Side chains at the interface of a minibinder and an acyltransferase

The target is an RTX toxin-activating lysine-acyltransferase from Pseudomonadota: MKIENIDIISPELFPQETFNETEAFGALVWLWAVSPIYQHAGVQEAAVNILPVLKNGQFALFSSNGHPVAYCTWAYFDEETEWQYLQSNDVLRHSENWCSGNRMWLINWFAPFGDSRMMKRILVHLFPKREIRWLYHRGSEKGKRIMRFPALSKQ

Our starting design is a 68-residue minibinder: QLPESEEEAFDLFMQAFSAFMQTDDDEEEDEIVKKLAELAMELQQFANFFFDNFEDLLQSFLREYERQ

The predicted pose of the binder on its target:
């Protein structure tokens, strides 16, 4: 899909469009590679974190002029999977756990070139009308801080 | 490193991110992004204490600080 000169790949948001998984993986790894945060990440770490989301299609990859610029990922948890996510990120390693229920969680928001405004302005017209949760924490404080957003979608 | 100051900056960042996600006004959005960029720069010093999706979120606003 193209919106305002931005190319968007999202199997969930545009289910009638096909995409190449290998190209999407390369684009996400490209974004990791140009960011200092991921300077020590290995191929296995990229595969463990990226491949499950490519398989479930619960992502939006944004490209400008043929270059990846940002991506966002989300999950739909049932109560049990949500509880497990509050304890550990291990649930995210299995693609099936990303769609266990109806509780929408924002998982990744990554725009290393400053494209967060563009990403938000597009996504608020495409997201389902649901409350969105976000887990934020410091190290061992996992599960202690949850941000809740009312439904962001203007659909 | 000031624990209270770091924890306050962390909470202020997430409150600003919530406001960013919800605002429709361009001028308000610009102010919030400036706040996010300033807080992200302060918190970047402690990035080794954060993991998962939070470091991605910090990185997503750091370039706005460099543009100020």
């Amino acid at each position: 899909m193209k919106i305002e000169n931005i190319d968007i790949i999202s199997p969930e948001l545009f289910p009638q469009e096909t995409f190449n998984e290998t190209e999407a993986f390369g684009a996400l790894v490209w974004l990791w590679a140009v960011s200092p945060i991921y300077q020590h990440a290995g191929v296995q770490e990229a595969a463990v974190n990226i491949l499950p989301v490519l398989k479930n299609g619960q992502f939006a990859l944004f490209s400008s002029n043929g270059h990846p610029v940002a991506y966002c990922t989300w999950a739909y948890f049932d109560e049990e999977t949500e509880w497990q996510y509050l304890q550990s990120n291990d649930v995210l390693r299995h693609s099936e756990n990303w769609c266990s229920g109806n509780r929408m969680w924002l998982i990744n928001w990554f725009a290393p070139f400053g494209d967060s405004r563009m990403m938000k302005r597009i996504l608020v017209h495409l997201f389902p009308k649901r409350e969105i949760r976000w887990l934020y924490h410091r190290g061992s404080e996992k599960g202690k801080r949850i941000m809740r957003f009312p439904a962001l979608s203007k659909q | 490193q000031l624990p209270e100051s770091e924890e306050e900056a962390f909470d202020l960042f997430m409150q600003a991110f919530s406001a960013f996600m919800q605002t429709d006004d361009d001028e308000e959005e610009d102010e919030i992004v400036k706040k996010l960029a300033e807080l992200a720069m302060e918190l970047q010093q402690f990035a080794n204490f954060f993991f998962d999706n939070f470091e991605d979120l910090l990185q997503s606003f750091l370039r706005e600080y460099e543009r100020q």

The binder's first helix lies against the target's Trp109, Trp134, Tyr136 and Met147. Its second faces the target's basic Arg117, Lys120 and Arg121, and its third runs past target residues Ile37, Tyr38 and Phe110. All structures and outcomes here are a model's predictions, not measurements. Each candidate is made from, and compared with, the best design so far, which we call the template.

Say we swap phenylalanine 20 to tyrosine, asparagine 53 to phenylalanine and aspartate 56 to valine. On the target, the first touches Ser116, Arg117 and Lys120, the second hydrogen-bonds to the Ile107 backbone, and the third to Tyr38. Gain, loss or no real change? A predicted loss. The tyrosine adds hydrogen bonds, but those to the target's Ile107 and Tyr38 disappear, which may cost more.

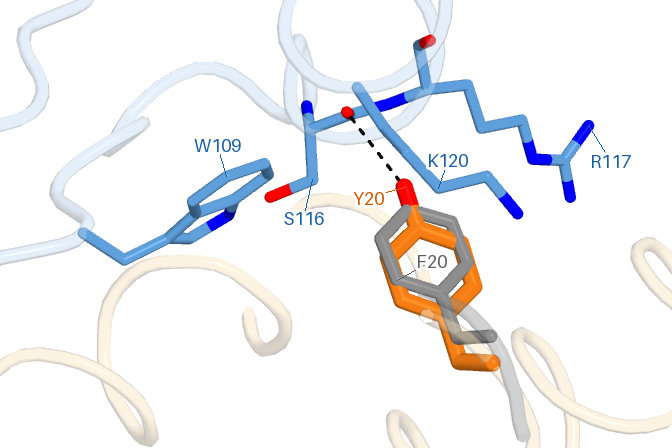
Phenylalanine 20 (gray) to tyrosine (orange), with target residues Trp109, Ser116, Arg117 and Lys120 in blue. Here and below, any dashes link polar atoms that lie close in one sampled model; some don't hold up in repeat predictions, and the text doesn't count them.

Binder Asp30 forms a salt bridge with the target's Arg117. Does swapping aspartate 30 to serine, along with aspartate 56 to glutamate beside target Tyr38, compromise binding? No, it is a predicted improvement, and this becomes the template. The serine gives up the bridge, but the glutamate hydrogen-bonds to the target's Tyr38, Tyr71 and Asn108. Its extra reach plausibly helps, though neither swap is tested alone.

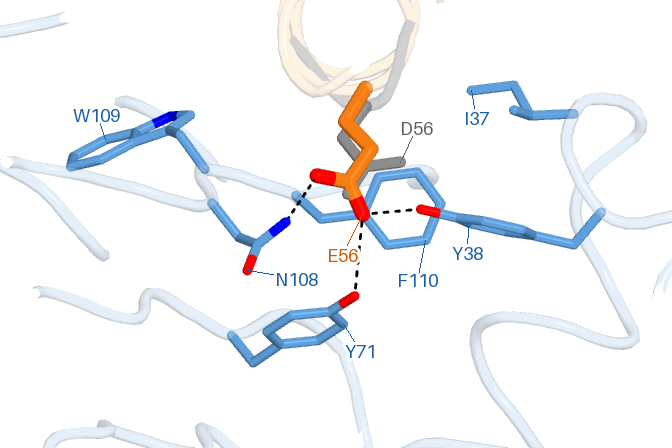
Aspartate 56 to glutamate, with target Tyr38, Tyr71 and Asn108.

Is phenylalanine 20 to methionine, replacing the ring against target Ser116, Arg117 and Lys120, worth making for tighter binding? No, it is predicted to bind far worse. Methionine keeps only Lys120 of these partners, and the binder's Glu56 loses its earlier hydrogen bonds. A flexible chain seems a poor substitute for the flat ring.

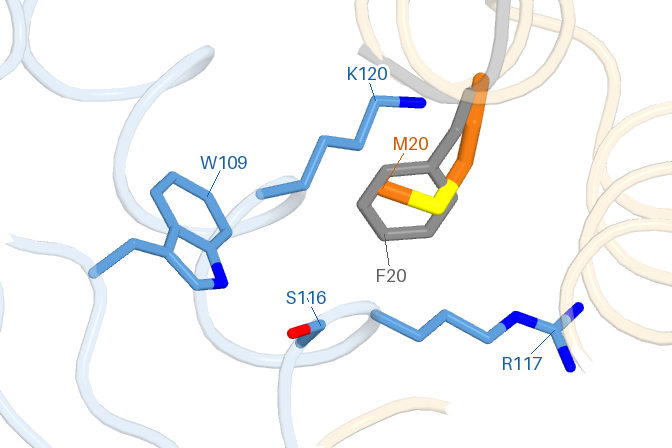
Phenylalanine 20 to methionine, with target Ser116, Arg117 and Lys120.

What would you estimate for serine 18 to aspartate, threonine 23 to glutamate and serine 60 to leucine? On the target, the first rests against Met147 and Phe149, the second bonds through its backbone to Lys120, and the third hydrogen-bonds to the Trp109 and Ala111 backbone. Predicted binding is badly impaired. No reliable complex emerges, so we can only suspect crowding by leucine or a charge against nonpolar surface.

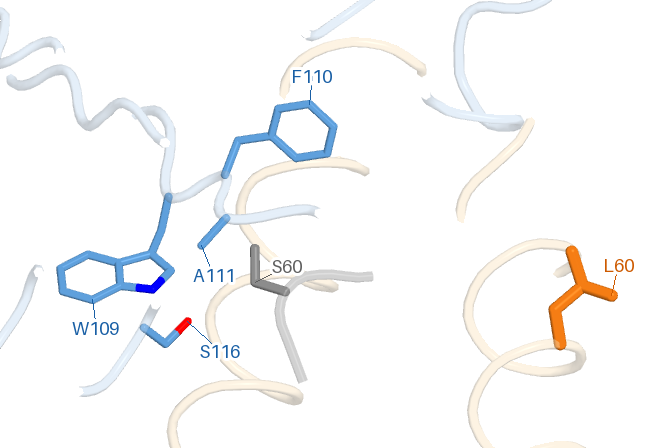
Serine 60 to leucine, laid onto the template's pose beside target Trp109 and Ala111.

Binder Leu57 sits against the target's Trp109 and Trp134. Is leucine 57 to tryptophan, together with threonine 23 to glutamate and serine 60 to leucine, harmful or helpful? Very harmful, the prediction says, and again the binder's placement is uncertain. Added bulk may be responsible, but the swaps cannot be separated.

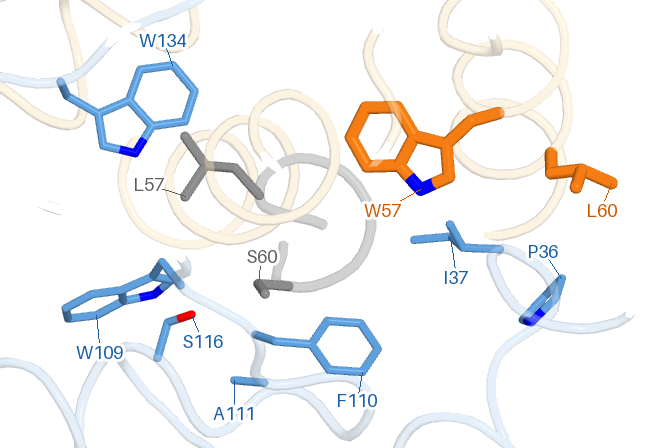
Serine 60 to leucine and leucine 57 to tryptophan, overlaid on the template's pose near target Trp109, Ala111 and Trp134.

Suppose we swap serine 30 to glutamine, where serine grazes target Arg117, and serine 60 to valine, removing the hydroxyl that meets the target's backbone. Gain, loss or neither? A large predicted loss. Glutamine leans on the arginine, while valine touches target Ala111 without serine's hydrogen bonds. Losing those bonds is a likely cost.

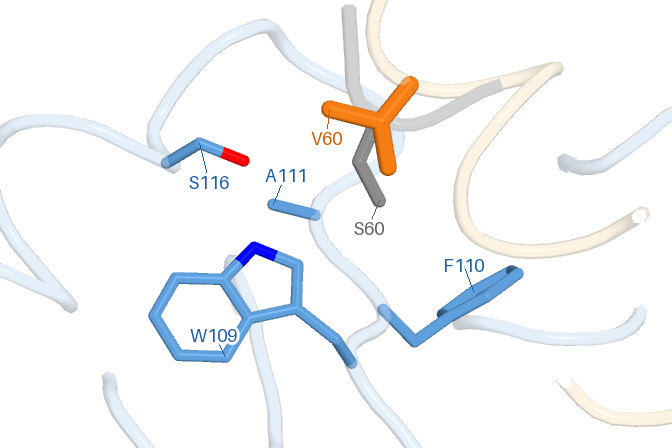
Serine 60 to valine, with target Trp109, Ala111 and Ser116.

Do asparagine 53 to proline, phenylalanine 54 to leucine and phenylalanine 61 to leucine compromise binding? The old residues meet the target's Ile107, Tyr136 and Ser116, respectively. Yes, severely, in the model. The binder shifts: proline contacts target Ile107 without the hydrogen bond, and the leucine at 54 meets target Trp134 and Met147. Proline cannot donate a hydrogen bond, and smaller neighbors may further unsettle the helix.

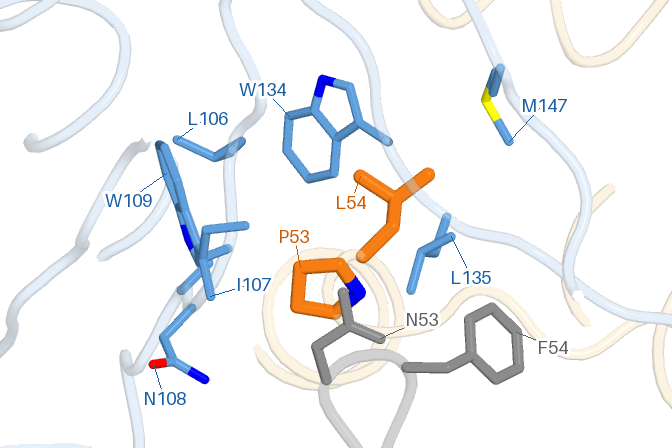
Asparagine 53 to proline and phenylalanine 54 to leucine, with target Ile107, Trp134 and Met147.

Binder Met21 nestles among the target's Trp109, Lys120 and Leu152. Is methionine 21 to serine worth synthesizing? No, expected binding is far worse, with no trustworthy arrangement of the pair. Serine is presumably too short and polar to fill this largely greasy space.

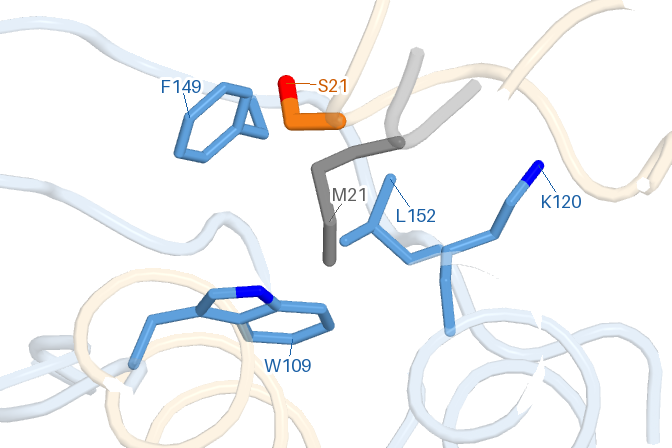
Methionine 21 to serine, laid onto the template's pose among target Trp109, Lys120, Phe149 and Leu152.

Now take methionine 21 to valine in that same space, glutamine 59 to valine and glutamate 64 to glutamine. The latter two positions touch target Ile37 and Gly114. Is binding improved, impaired or maintained? Greatly impaired, by prediction, and the contacts are too uncertain to read. Valine is nonpolar but short, so reach may matter at 21, although the other swaps could contribute.

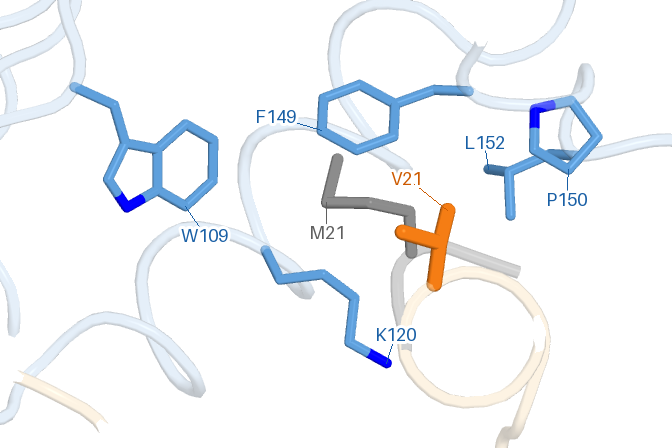
Methionine 21 to valine, with target Trp109, Lys120 and Leu152.

Binder Phe10 lies against the target's Tyr136 and Arg138. Is phenylalanine 10 to leucine harmful or helpful? Helpful, as computed, and the swap enters the template. Leucine keeps target Tyr136 and trades Arg138 for Arg145. A smaller nonpolar side chain may simply fit more comfortably here.

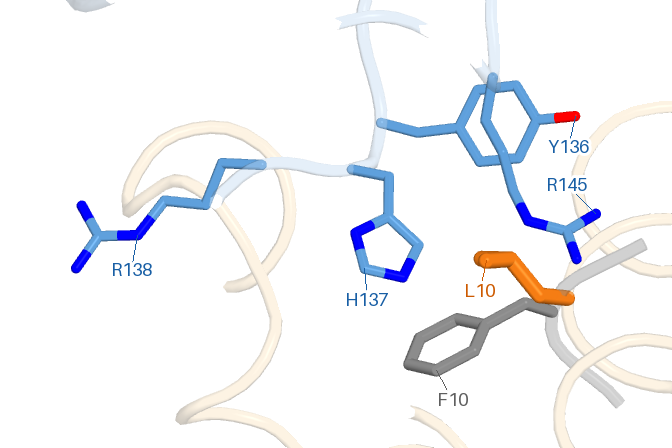
Phenylalanine 10 to leucine, with target Tyr136, Arg138 and Arg145.

Say we engineer aspartate 24 to serine, in a binder loop where aspartate pairs with the target's Lys154. Gain, loss or no real change? A large loss in predicted binding. Serine only brushes target Gln155, and the missing salt bridge is the simplest explanation.

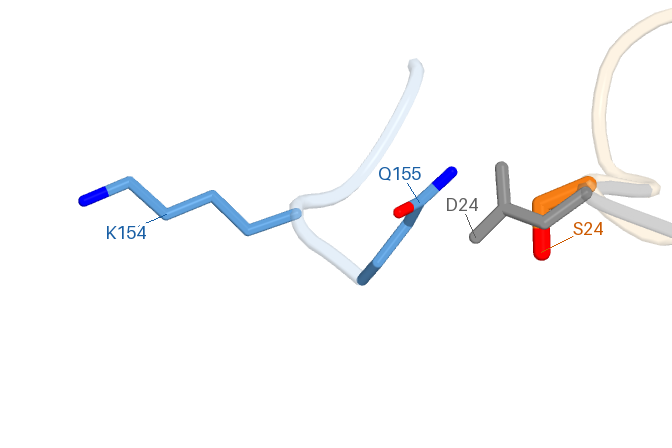
Aspartate 24 to serine, with target Lys154 and Gln155.

Binder Glu7 pairs with target Arg145, and binder Met14 covers target Trp134, Tyr136 and Met147. Do glutamate 7 to tryptophan and methionine 14 to tryptophan compromise binding? No, the candidate is predicted to roughly match the template, which we keep. The ring at 14 retains methionine's partners and bonds to the target's His137 backbone, while position 7 loses its salt bridge. Gains and losses may cancel.

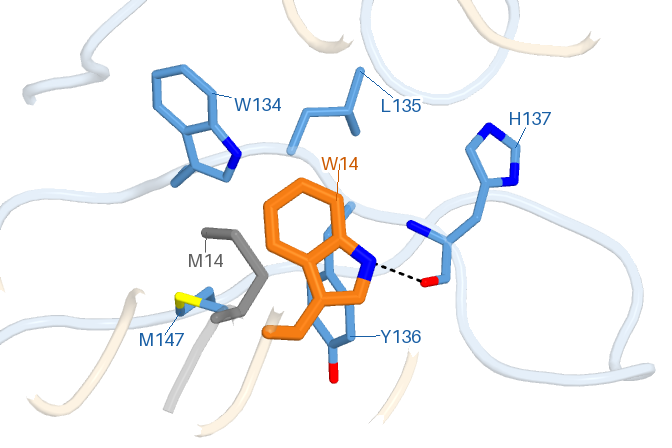
Methionine 14 to tryptophan, with target Trp134, Tyr136, His137 and Met147.

Is a candidate with phenylalanine 51 to aspartate and glutamine 59 to glutamate worth making? The phenylalanine touches target Leu135 and Arg138, and the glutamine target Ile37. Yes, tighter binding is predicted, and both swaps carry forward. Aspartate forms a salt bridge with the target's Arg138, and glutamate hydrogen-bonds to its Ser35. Either polar pairing could account for the gain.

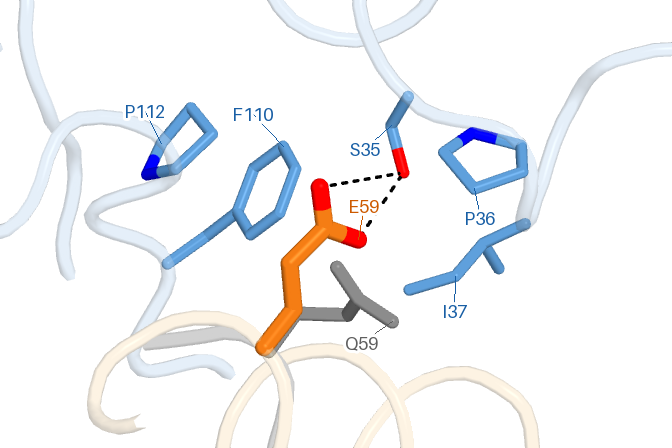
Glutamine 59 to glutamate, with target Ser35, Ile37 and Pro112.

How would you judge aspartate 11 to histidine, phenylalanine 54 to arginine and serine 60 to alanine? The aspartate bonds to target Tyr136 and Arg145, the phenylalanine touches that tyrosine, and the serine holds the target's backbone. Modelled binding is heavily impaired. Histidine and arginine make only glancing contact, and alanine loses serine's hydrogen bonds. Since alanine is small, crowding cannot be the common explanation at 60; the missing hydroxyl could be.

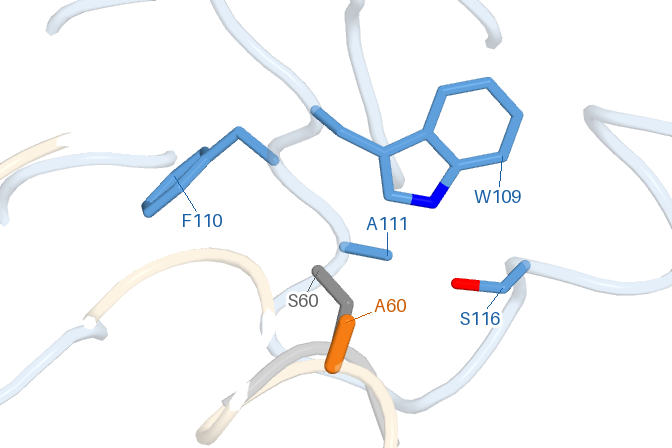
Serine 60 to alanine, with target Trp109, Ala111 and Ser116.

Are phenylalanine 20 to tryptophan, glutamate 55 to lysine and glutamine 68 to aspartate harmful or helpful? On the target, the ring spans Ser116, Arg117 and Lys120, the glutamate touches Ile37, and the glutamine skims Arg117. Very harmful, in the prediction. Aspartate gains a salt bridge to target Arg117, but tryptophan leaves that residue for Trp109, and binder Phe17 and Ser18 lose contacts. The larger ring may disturb the first helix's fit.

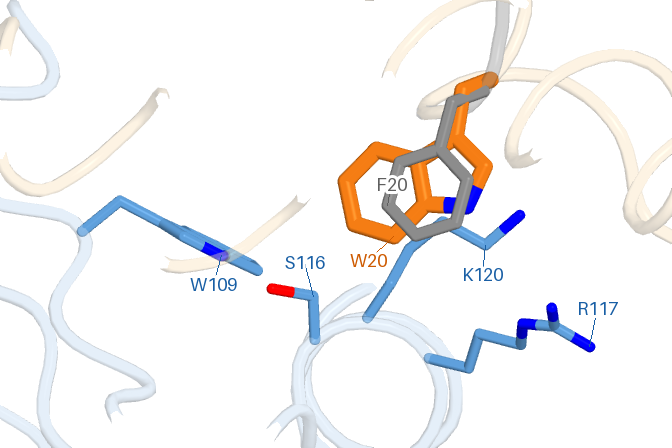
Phenylalanine 20 to tryptophan, with target Trp109, Ser116, Arg117 and Lys120.

In the current template, Ser30 hydrogen-bonds to the target's Arg117, which binder Gln68 scarcely reaches. Suppose we swap serine 30 to proline and glutamine 68 to leucine. Gain, loss or neither? A large computed loss, with no dependable placement. Proline lacks the backbone hydrogen a helix relies on and may distort the second helix.

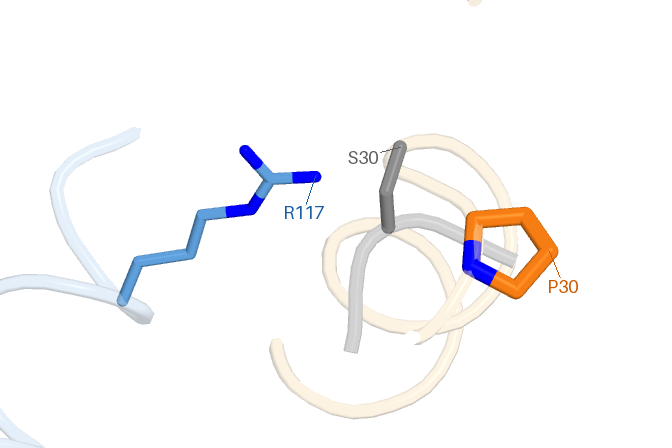
Serine 30 to proline, overlaid on the template's pose beside target Arg117.

Do glutamate 55 to leucine, arginine 63 to alanine and glutamate 64 to glutamine compromise binding? These positions touch the target's Ile37, Phe113 and Gly114, respectively. No, predicted binding improves, and this becomes the template. On the target, leucine stays against Ile37, alanine meets Pro112 and Phe113, and glutamine hydrogen-bonds to the backbone of Gly114, Ser116 and Arg117. An amide can donate hydrogen bonds where a carboxylate cannot, and leucine suits a nonpolar neighbor, so credit may be shared.

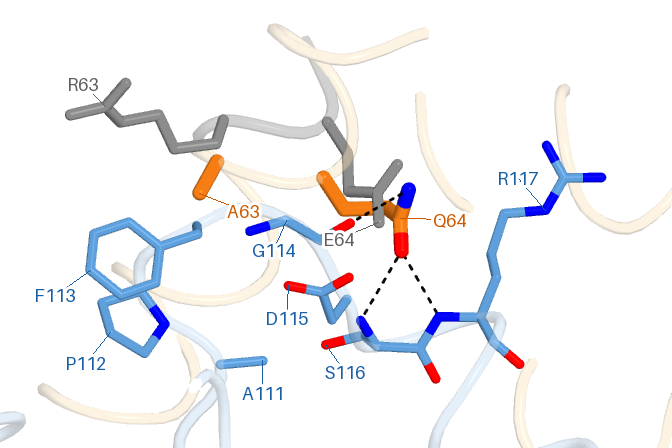
Glutamate 64 to glutamine and arginine 63 to alanine, with target Pro112, Phe113, Gly114, Ser116 and Arg117.

Binder Phe61 rests on target Ser116, and binder Gln68 now hydrogen-bonds to target Arg117. Are phenylalanine 61 to arginine and glutamine 68 to phenylalanine worth synthesizing together? No, binding is expected to be far worse. There is no reliable structure to explain why, though a charge replacing a packed ring is a reasonable suspect.

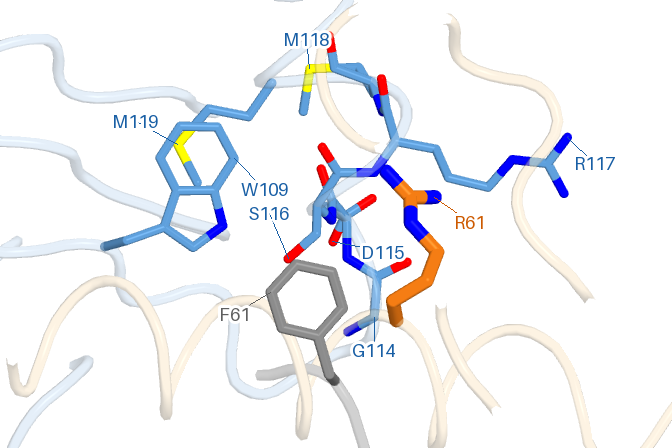
Phenylalanine 61 to arginine, laid onto the template's pose near target Trp109, Ser116 and Met119.

The best design, predicted to bind far better than the start, carries the new residues Leu10, Ser30, Asp51, Leu55, Glu56, Glu59, Ala63 and Gln64: QLPESEEEALDLFMQAFSAFMQTDDDEEESEIVKKLAELAMELQQFANFFDDNFLELLESFLAQYERQ

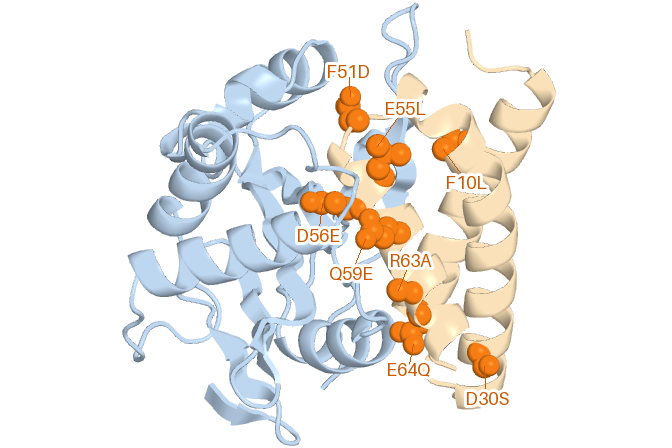
The final complex, with the target pale blue, the binder pale orange and side chains changed from the start as orange spheres.

So what does this target want? Along the binder's first helix, the predictions favor nonpolar side chains of particular shapes: leucine at 10 against target Tyr136, phenylalanine at 20 across target Ser116, Arg117 and Lys120, and a long methionine at 21 reaching target Trp109 and Leu152. Position 14 appears to tolerate more bulk. They also favor aspartate at 24, although its salt bridge is absent from the final model. Binder Asp26 and Glu29, never varied, pair with the target's basic patch.

Along the third helix, where the evidence comes from combined swaps, the predictions favor well-placed hydrogen bonds. The binder's Asn53, Ser60 and Gln64 hold the target's backbone, its Glu56 and Glu59 reach polar side chains, and its Phe54, Leu55, Leu57 and Phe61 supply packing. The predictions argue against shortening position 21, replacing the phenylalanine at 20, removing the hydroxyl at 60, putting proline into these helices, or exchanging the rings at 54 and 61 for arginine.